The binder covers a stretch of β-strands and adjoining loops on the MSP domain of mouse Motile sperm domain-containing protein 1. This surface is rich in lysine and arginine, with a few nonpolar and acidic side chains among them.

Target sequence: PVFVFPTELIFYADDQSTHKQVLTLYNPYEFALKFKVLCTTPNKYVVVDAAGAVKPQCCVDIVIRHRDVRSCHYGVIDKFRLQVSEQSQRKALGRKEVIATLLPSAKEQQKEEEEKRIKEHLTESVFF

The starting binder is an antibody Fv: VH: EVTLKESGPALVKPTQTLTLTCTFSGFSLDDEDIALGWIRQPPGKALEWLANIWWLDLKLYNPSLKNRLTISKDTSKNQVVLTMTNMDPVDTATYYCARNYNEYFDVWGQGTMVTVSS VL: DIQMTQSPSSLSASVGDRVTITCLASEDRQGPLAWYQQKPGKAPKLLIYAASKLESGVPSRFSGSGSGTDYTLTISSLQPEDFATYYCQQSYSGPYTFGGGTKVEIK

This is the structural model for those sequences.
Amino acid sequence: PVFVFPTELIFYADDQSTHKQVLTLYNPYEFALKFKVLCTTPNKYVVVDAAGAVKPQCCVDIVIRHRDVRSCHYGVIDKFRLQVSEQSQRKALGRKEVIATLLPSAKEQQKEEEEKRIKEHLTESVFF
Amino acid sequence: EVTLKESGPALVKPTQTLTLTCTFSGFSLDDEDIALGWIRQPPGKALEWLANIWWLDLKLYNPSLKNRLTISKDTSKNQVVLTMTNMDPVDTATYYCARNYNEYFDVWGQGTMVTVSS
Amino acid sequence: DIQMTQSPSSLSASVGDRVTITCLASEDRQGPLAWYQQKPGKAPKLLIYAASKLESGVPSRFSGSGSGTDYTLTISSLQPEDFATYYCQQSYSGPYTFGGGTKVEIK
Repeated sequence: PVFVFPTELIFYADDQSTHKQVLTLYNPYEFALKFKVLCTTPNKYVVVDAAGAVKPQCCVDIVIRHRDVRSCHYGVIDKFRLQVSEQSQRKALGRKEVIATLLPSAKEQQKEEEEKRIKEHLTESVFF
Repeated sequence: EVTLKESGPALVKPTQTLTLTCTFSGFSLDDEDIALGWIRQPPGKALEWLANIWWLDLKLYNPSLKNRLTISKDTSKNQVVLTMTNMDPVDTATYYCARNYNEYFDVWGQGTMVTVSS
Repeated sequence: DIQMTQSPSSLSASVGDRVTITCLASEDRQGPLAWYQQKPGKAPKLLIYAASKLESGVPSRFSGSGSGTDYTLTISSLQPEDFATYYCQQSYSGPYTFGGGTKVEIK
């Protein structure tokens, strides 16, 4: 199994702080892992580092920057795959997919979540 | 039997876009461990990797050429297509299609020579 | 990017000779190393994977060794069909980088 968090990245066109996101890969083994990052649309992103090693029982951070926030990409599901292996094996040890989506507005998403929370609060107050 | 065959133009003018097609048989790209890749070799020079594509459209490009390359596949035709923009005489090379199985290029096509000149 | 330096760039040898080719990686990526053979006018052929394992159908006179940054291909008794150019390749974490090649010629 591959231990990476998070497994979903949401970028908002109107919120530049979301254009940089970090994946953390954890190595639970007593041997070093090597990893690589594959993408269905690699030209939309910059990944640092897209390949590397993780020492036993350590973590690494992988930075993903969205570099193409045009409206033609809104709602399109892109995928990253983190593939891990050990030095001595030809086959990969494991693979994990991370879904990435660009949405137009963080403000609209926050508004919808607030309305949902308020609605849930009112419902709980009515039922005992 | 695994086979790979490259096709495309033998001559391209500078600034034009090169489109190469690899037609394969004897295996499927639906195996997570298999990619199809492109490697080129200028006359008398070393091999240079260009791009790989895996199933589910996962891709990897040579960073020095990333903005010039597009790789795609058509699994209904058992084909992988490489497009390389803004060709220059230095891009003259034999272009190979090769199967990458668990990080190694284990089966190669015969290659196709592409000359870039005016 | 990783650089693969092969030496020698060419060598002359006779049938029956022991031939050694080296490949140095500019950094240890801990990726398995491969060796390819290429005859004139032909595509490369995979000989060795994972630094030391023979690909199916490759004669046992070929052997690979090394780890980290230093790797060696050895042909224990050179045969007429072994006159070719040999390339090493670092695998695993792209870009996939090939050495400059070693041409083995008839003495």

Binder residues carry H: or L: for the heavy or light chain, target residues carry no prefix, and numbering runs sequentially along each chain. All structures and binding effects come from computer-modelled interfaces, and none is measured.

The first mutant is H:L58F, in CDR-H2, where the leucine rests against Leu38, Cys39 and Arg81. Predicted affinity increases greatly, and this becomes the running best. The phenylalanine keeps those neighbours and also reaches Thr40, Lys79, Phe80 and Glu97. In this background, the broad ring probably covers the strands more fully than leucine can.

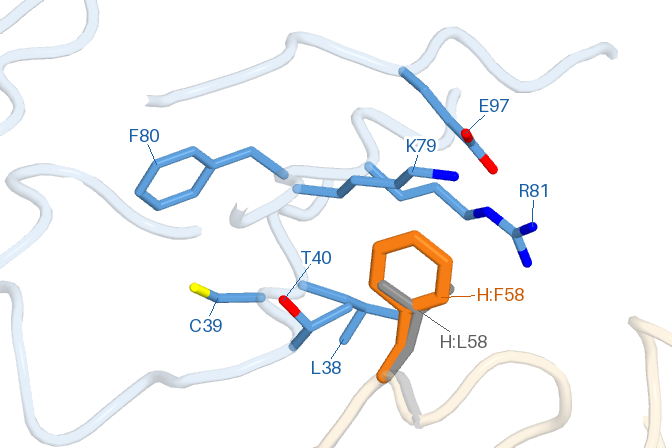
H:L58F among target residues including Leu38, Thr40 and Arg81, with the old side chain gray, the new one orange and the target blue. In every panel, a dashed line is a polar contact in that particular model; the text follows the consensus of the predictions, so the two can differ.

H:L56Y/H:F58L/H:N102D/L:P95K exchanges that ring along with H:Leu56, which grazes Thr40, Arg81 and Glu97, H:Asn102, which lies against Arg90, and L:Pro95, which has no stable contact. The mutant is predicted to bind far worse and is set aside. It yields no reliable pose, so contacts cannot explain the result, and no single substitution can be blamed.

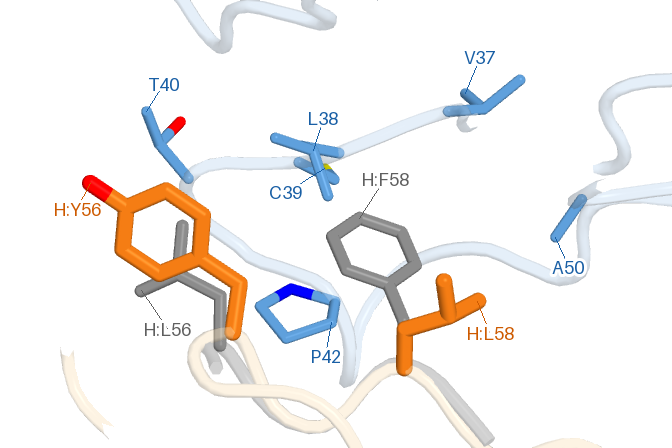
H:F58L and H:L56Y near Leu38, Cys39 and Thr40, with the old binder superimposed on the new pose.

H:L36V/H:W54Y/H:L56D/H:N102D again alters H:Leu56 and H:Asn102, now with H:Trp54, which touches Leu38, and H:Leu36, which makes no lasting contact. The set is predicted to be beneficial and is carried forward. The pose shifts: H:Asp56 forms a salt bridge with Arg81, despite the nearby Glu97, and H:Asp102 in CDR-H3 pairs with both Lys34 and Arg90. H:Tyr54 stays on Leu38, and H:Val36 remains uninvolved. Matching acids to a basic surface is the likely benefit, although this mutant does not separate the contributions.

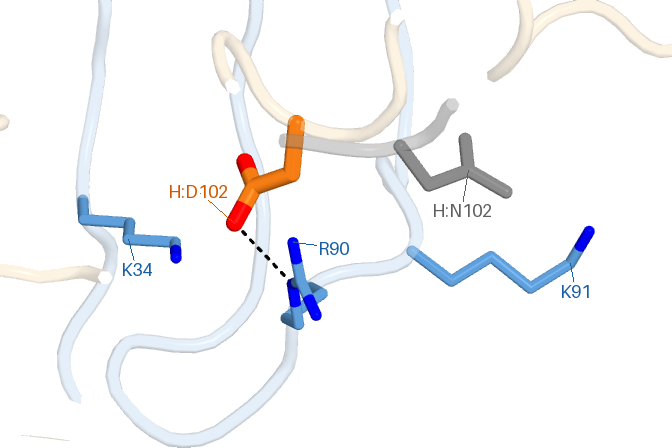
H:N102D with Lys34, Arg90 and Lys91.

L:K53N changes a CDR-L2 lysine that has no steady partner on the target. It is predicted to be neutral, and the running best stands. The asparagine also finds no partner, which fits a position outside the interface.

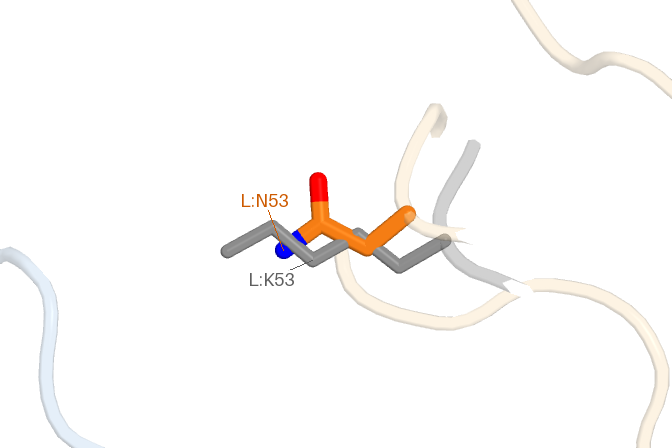
L:K53N, with no target residue near enough to draw.

L:Q30S shortens a CDR-L1 glutamine that makes no persistent contact in the running best. There is a slight predicted gain, and the serine is kept. It does not engage the target either, but L:Pro32 settles against Lys36, while the backbones of L:Ser91 and L:Tyr92 lose their hydrogen bonds to that lysine. Any benefit appears indirect.

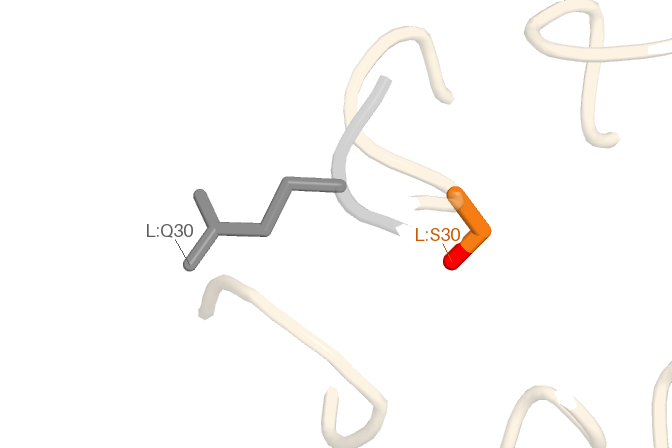
L:Q30S, with no target residue in drawing range.

H:D56Y/H:F58L/L:R29I/L:G31S replaces the aspartate paired with Arg81 and the ring lying on Leu38, Thr40 and Arg81. In the light chain, L:Arg29 touches Val48 and forms a salt bridge with Asp49, while L:Gly31 has no regular contact. Predicted affinity decreases sharply, and none of these substitutions is adopted here. The binder cannot be placed with confidence. Loss of the Arg81 salt bridge may contribute, but the cause is unresolved.

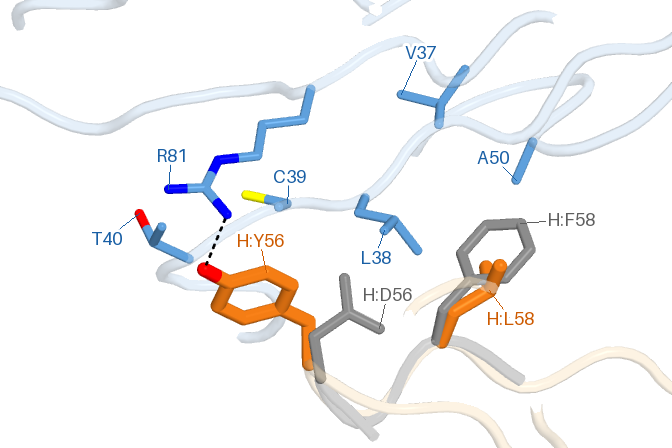
H:D56Y and H:F58L near Leu38, Thr40 and Arg81, with the old binder overlaid on the new pose.

H:F58L/H:D102N/H:Y104N/L:Y92R changes the same ring, the aspartate bridging Lys34 and Arg90, and two tyrosines. H:Tyr104 only brushes Arg90, whereas L:Tyr92 lies along Asp49, Ala50 and Ala51. The result is a large predicted loss, leaving the running best in place. No dependable pose emerges. Removing an acid and adding an arginine would be expected to suit this basic surface poorly, though that is an inference from charge alone.

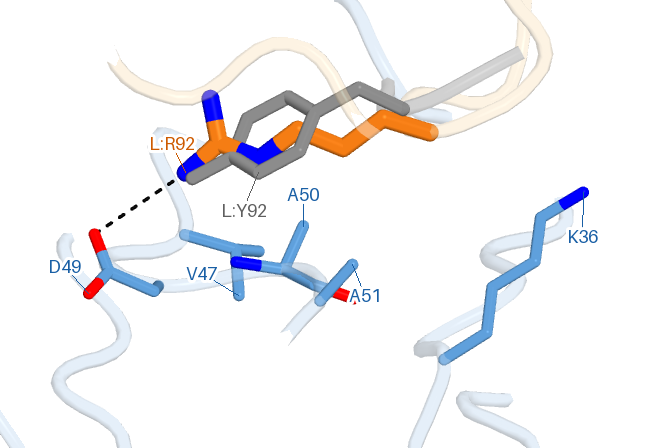
L:Y92R with Lys36, Val47, Asp49, Ala50 and Ala51.

L:Y92F removes just the hydroxyl from that CDR-L3 tyrosine, which hydrogen-bonds to the backbone of Ala50. This is predicted to impair binding, so tyrosine stays. The phenylalanine loses both the bond and the packing from Asp49 to Ala51, leaving a hydrogen bond from its own backbone to Lys36. H:Tyr54 and H:Glu103 also come away from Leu38. The hydroxyl probably anchors the ring against the target.

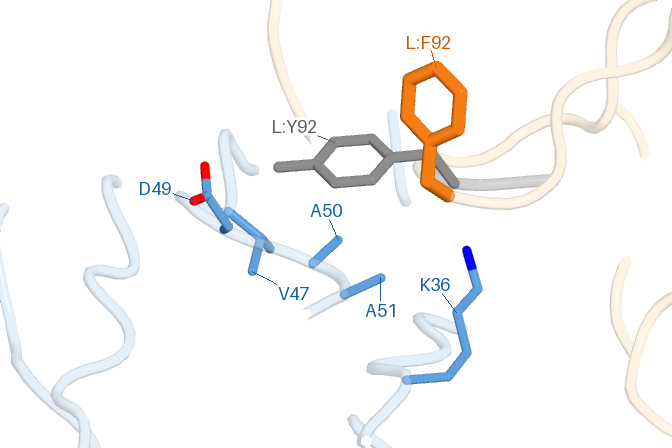
L:Y92F beside Lys36 and the segment from Asp49 to Ala51.

H:D56K reverses the charge of the residue that pairs with Arg81 and sits close to Glu97. The mutant is predicted to bind worse and is dropped. The lysine only skims Thr40, Arg81 and Glu97, and in the shifted pose H:Glu32 takes up Arg81 while H:Asp33 loses its salt bridge to Lys91. Complementing Arg81 seems to matter more here than relieving repulsion from Glu97.

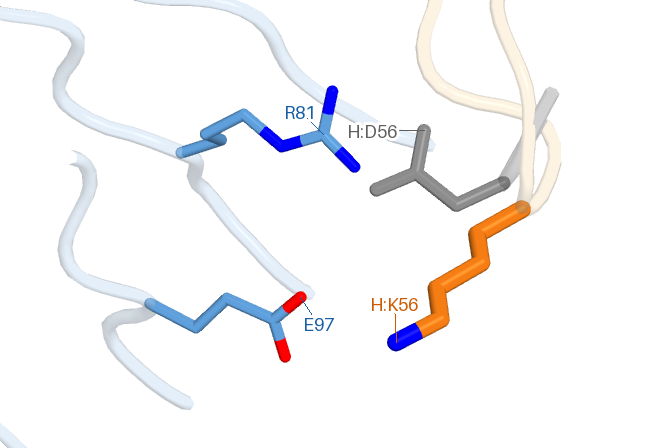
H:D56K with Arg81 and Glu97, the old binder superimposed on the new pose.

H:F58L, now on its own, removes the ring from Leu38, Thr40 and Arg81. Predicted affinity is about unchanged, and the running best keeps phenylalanine. Leucine retains only Arg81, which H:Trp55 now touches too. The ring's large early advantage therefore seems to depend on context, perhaps mattering less once the pose has shifted and the added salt bridges are present. This substitution alone is also unlikely to explain the two preceding combinations that contain it.

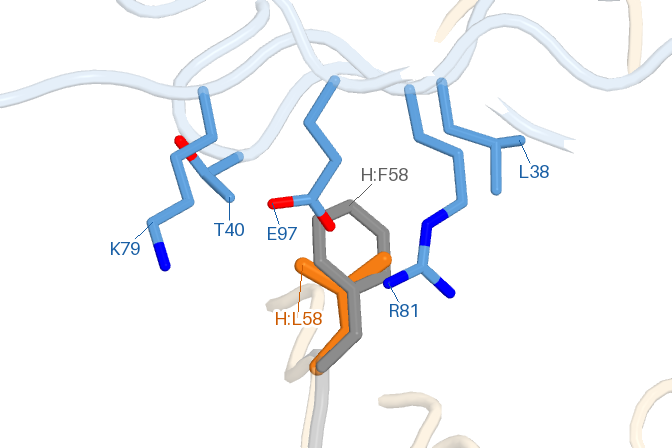
H:F58L with Leu38, Thr40, Lys79, Arg81 and Glu97.

H:E32Q neutralizes a CDR-H1 glutamate that holds Arg95 through a salt bridge and a backbone hydrogen bond. The predicted effect is negligible, and glutamate is retained. Glutamine preserves the backbone bond and replaces the salt bridge with a side-chain hydrogen bond, so a polar partner appears sufficient.

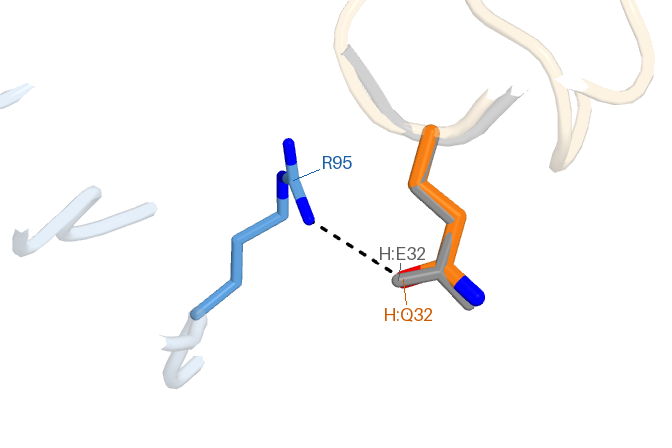
H:E32Q next to Arg95.

H:D102W puts a bulky aromatic in place of the aspartate paired with Lys34 and Arg90. It is predicted to be strongly deleterious and is not kept. Tryptophan spreads over Arg90, Lys91, Ala92 and Arg95, but the salt bridges disappear, the pose moves, and H:Asp33 lets go of Lys91 and Ala92. Wider packing apparently cannot make up for the lost charge pairing.

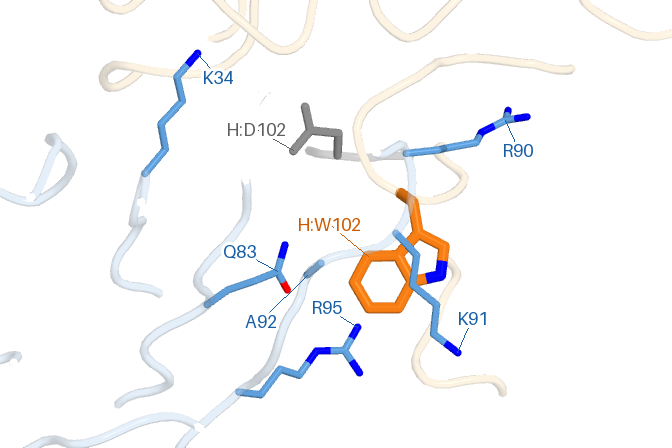
H:D102W among Lys34, Gln83, Arg90, Lys91, Ala92 and Arg95.

H:N100D introduces an acid at a CDR-H3 asparagine with no stable target contact. Predicted affinity decreases, and asparagine remains. The aspartate gains no partner, while H:Glu103 loses its contacts with Leu38 and Gln83. Direct contacts do not explain this, though an unpaired charge might disturb the loop.

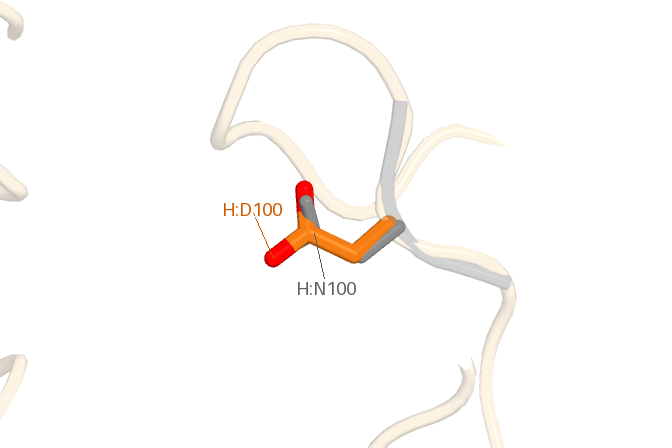
H:N100D, with no target residue close enough to show.

L:Y92W enlarges the ring that lies along Asp49, Ala50 and Ala51. The outcome is a predicted loss, and the running best is unchanged. Tryptophan makes only glancing contact with Val37, Ala50 and Ala51, without the hydrogen bond to Ala50. As with phenylalanine, aromatic character alone seems insufficient.

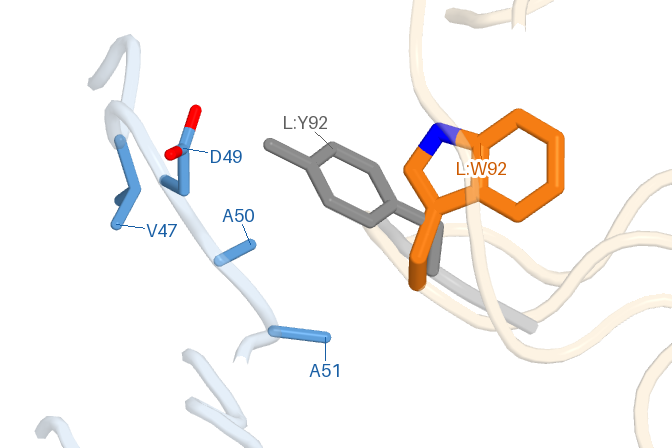
L:Y92W with Val47, Asp49, Ala50 and Ala51.

H:D102T swaps the acid between Lys34 and Arg90 for a small, neutral, polar residue. It is predicted to impair binding severely, so aspartate stays. Threonine still touches Arg90 and hydrogen-bonds to it, but the salt bridges are gone, as is the backbone bond from H:Tyr101 to Arg90. With small and large replacements both faring badly, the missing charge is the likely common cause.

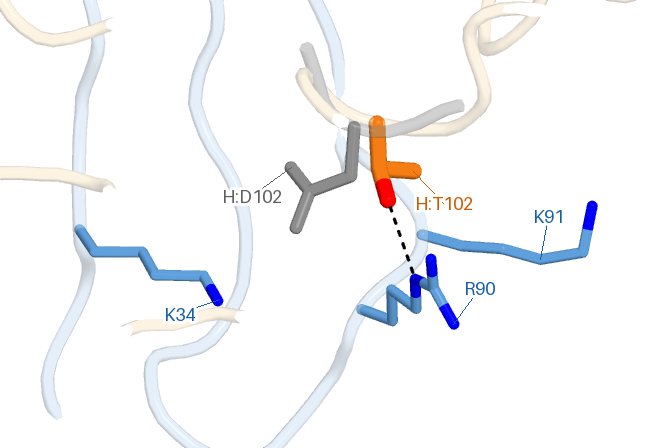
H:D102T with Lys34, Arg90 and Lys91.

L:R29I replaces the arginine that rests on Val48 and pairs with Asp49. The mutant is predicted to bind slightly better and becomes the running best. Isoleucine has no lasting target contact, while the L:Ser91 backbone regains its hydrogen bond to Lys36. That bond also appears in mutants with neutral or worse predictions, so it does not explain the gain, but the Asp49 salt bridge appears dispensable.

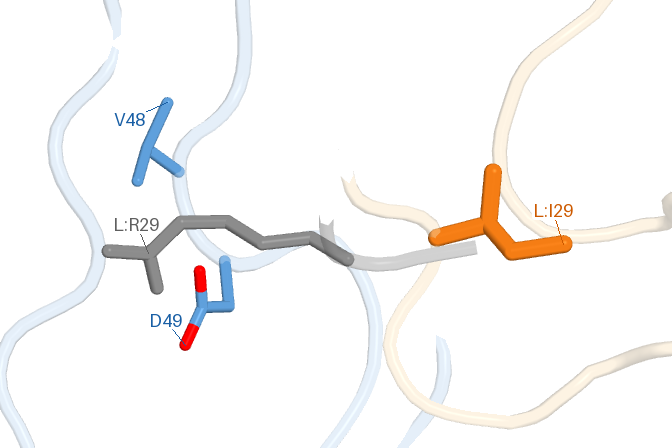
L:R29I beside Val48 and Asp49.

The best design overall carries H:L36V/H:W54Y/H:L56D/H:L58F/H:N102D/L:R29I/L:Q30S. It is predicted to bind far better than the start, and its interface is modelled with confidence.

Its sequence is: VH: EVTLKESGPALVKPTQTLTLTCTFSGFSLDDEDIAVGWIRQPPGKALEWLANIYWDDFKLYNPSLKNRLTISKDTSKNQVVLTMTNMDPVDTATYYCARNYDEYFDVWGQGTMVTVSS VL: DIQMTQSPSSLSASVGDRVTITCLASEDISGPLAWYQQKPGKAPKLLIYAASKLESGVPSRFSGSGSGTDYTLTISSLQPEDFATYYCQQSYSGPYTFGGGTKVEIK

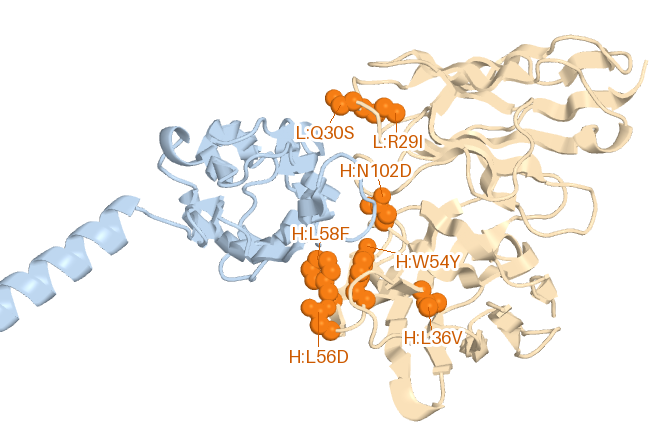
The whole final complex, with the target pale blue, the binder pale orange and the side chains that differ from the start as orange spheres.

Against this target, the predictions favor acids placed directly opposite basic residues. The clearest case is H:Asp102 between Lys34 and Arg90, followed by H:Asp56 at Arg81. H:Asp33 with Lys91 and Arg95, and L:Glu55 with Arg90, extend the pattern, though neither is varied, while position H:32 accepts glutamate or glutamine. The predictions also favor tyrosine at L:92, with its hydroxyl on the Ala50 backbone, and nonpolar cover over Leu38 and Thr40, supplied by H:Tyr54, H:Phe58 and H:Leu60. Phenylalanine is the safer choice at H:58, although leucine does about as well in the later background. L:29 and L:30 need no direct contact. The changes to avoid are removing the charge at H:102, reversing it at H:56, exchanging L:Tyr92 for phenylalanine or tryptophan, and adding an acid at H:100, where it has no target partner.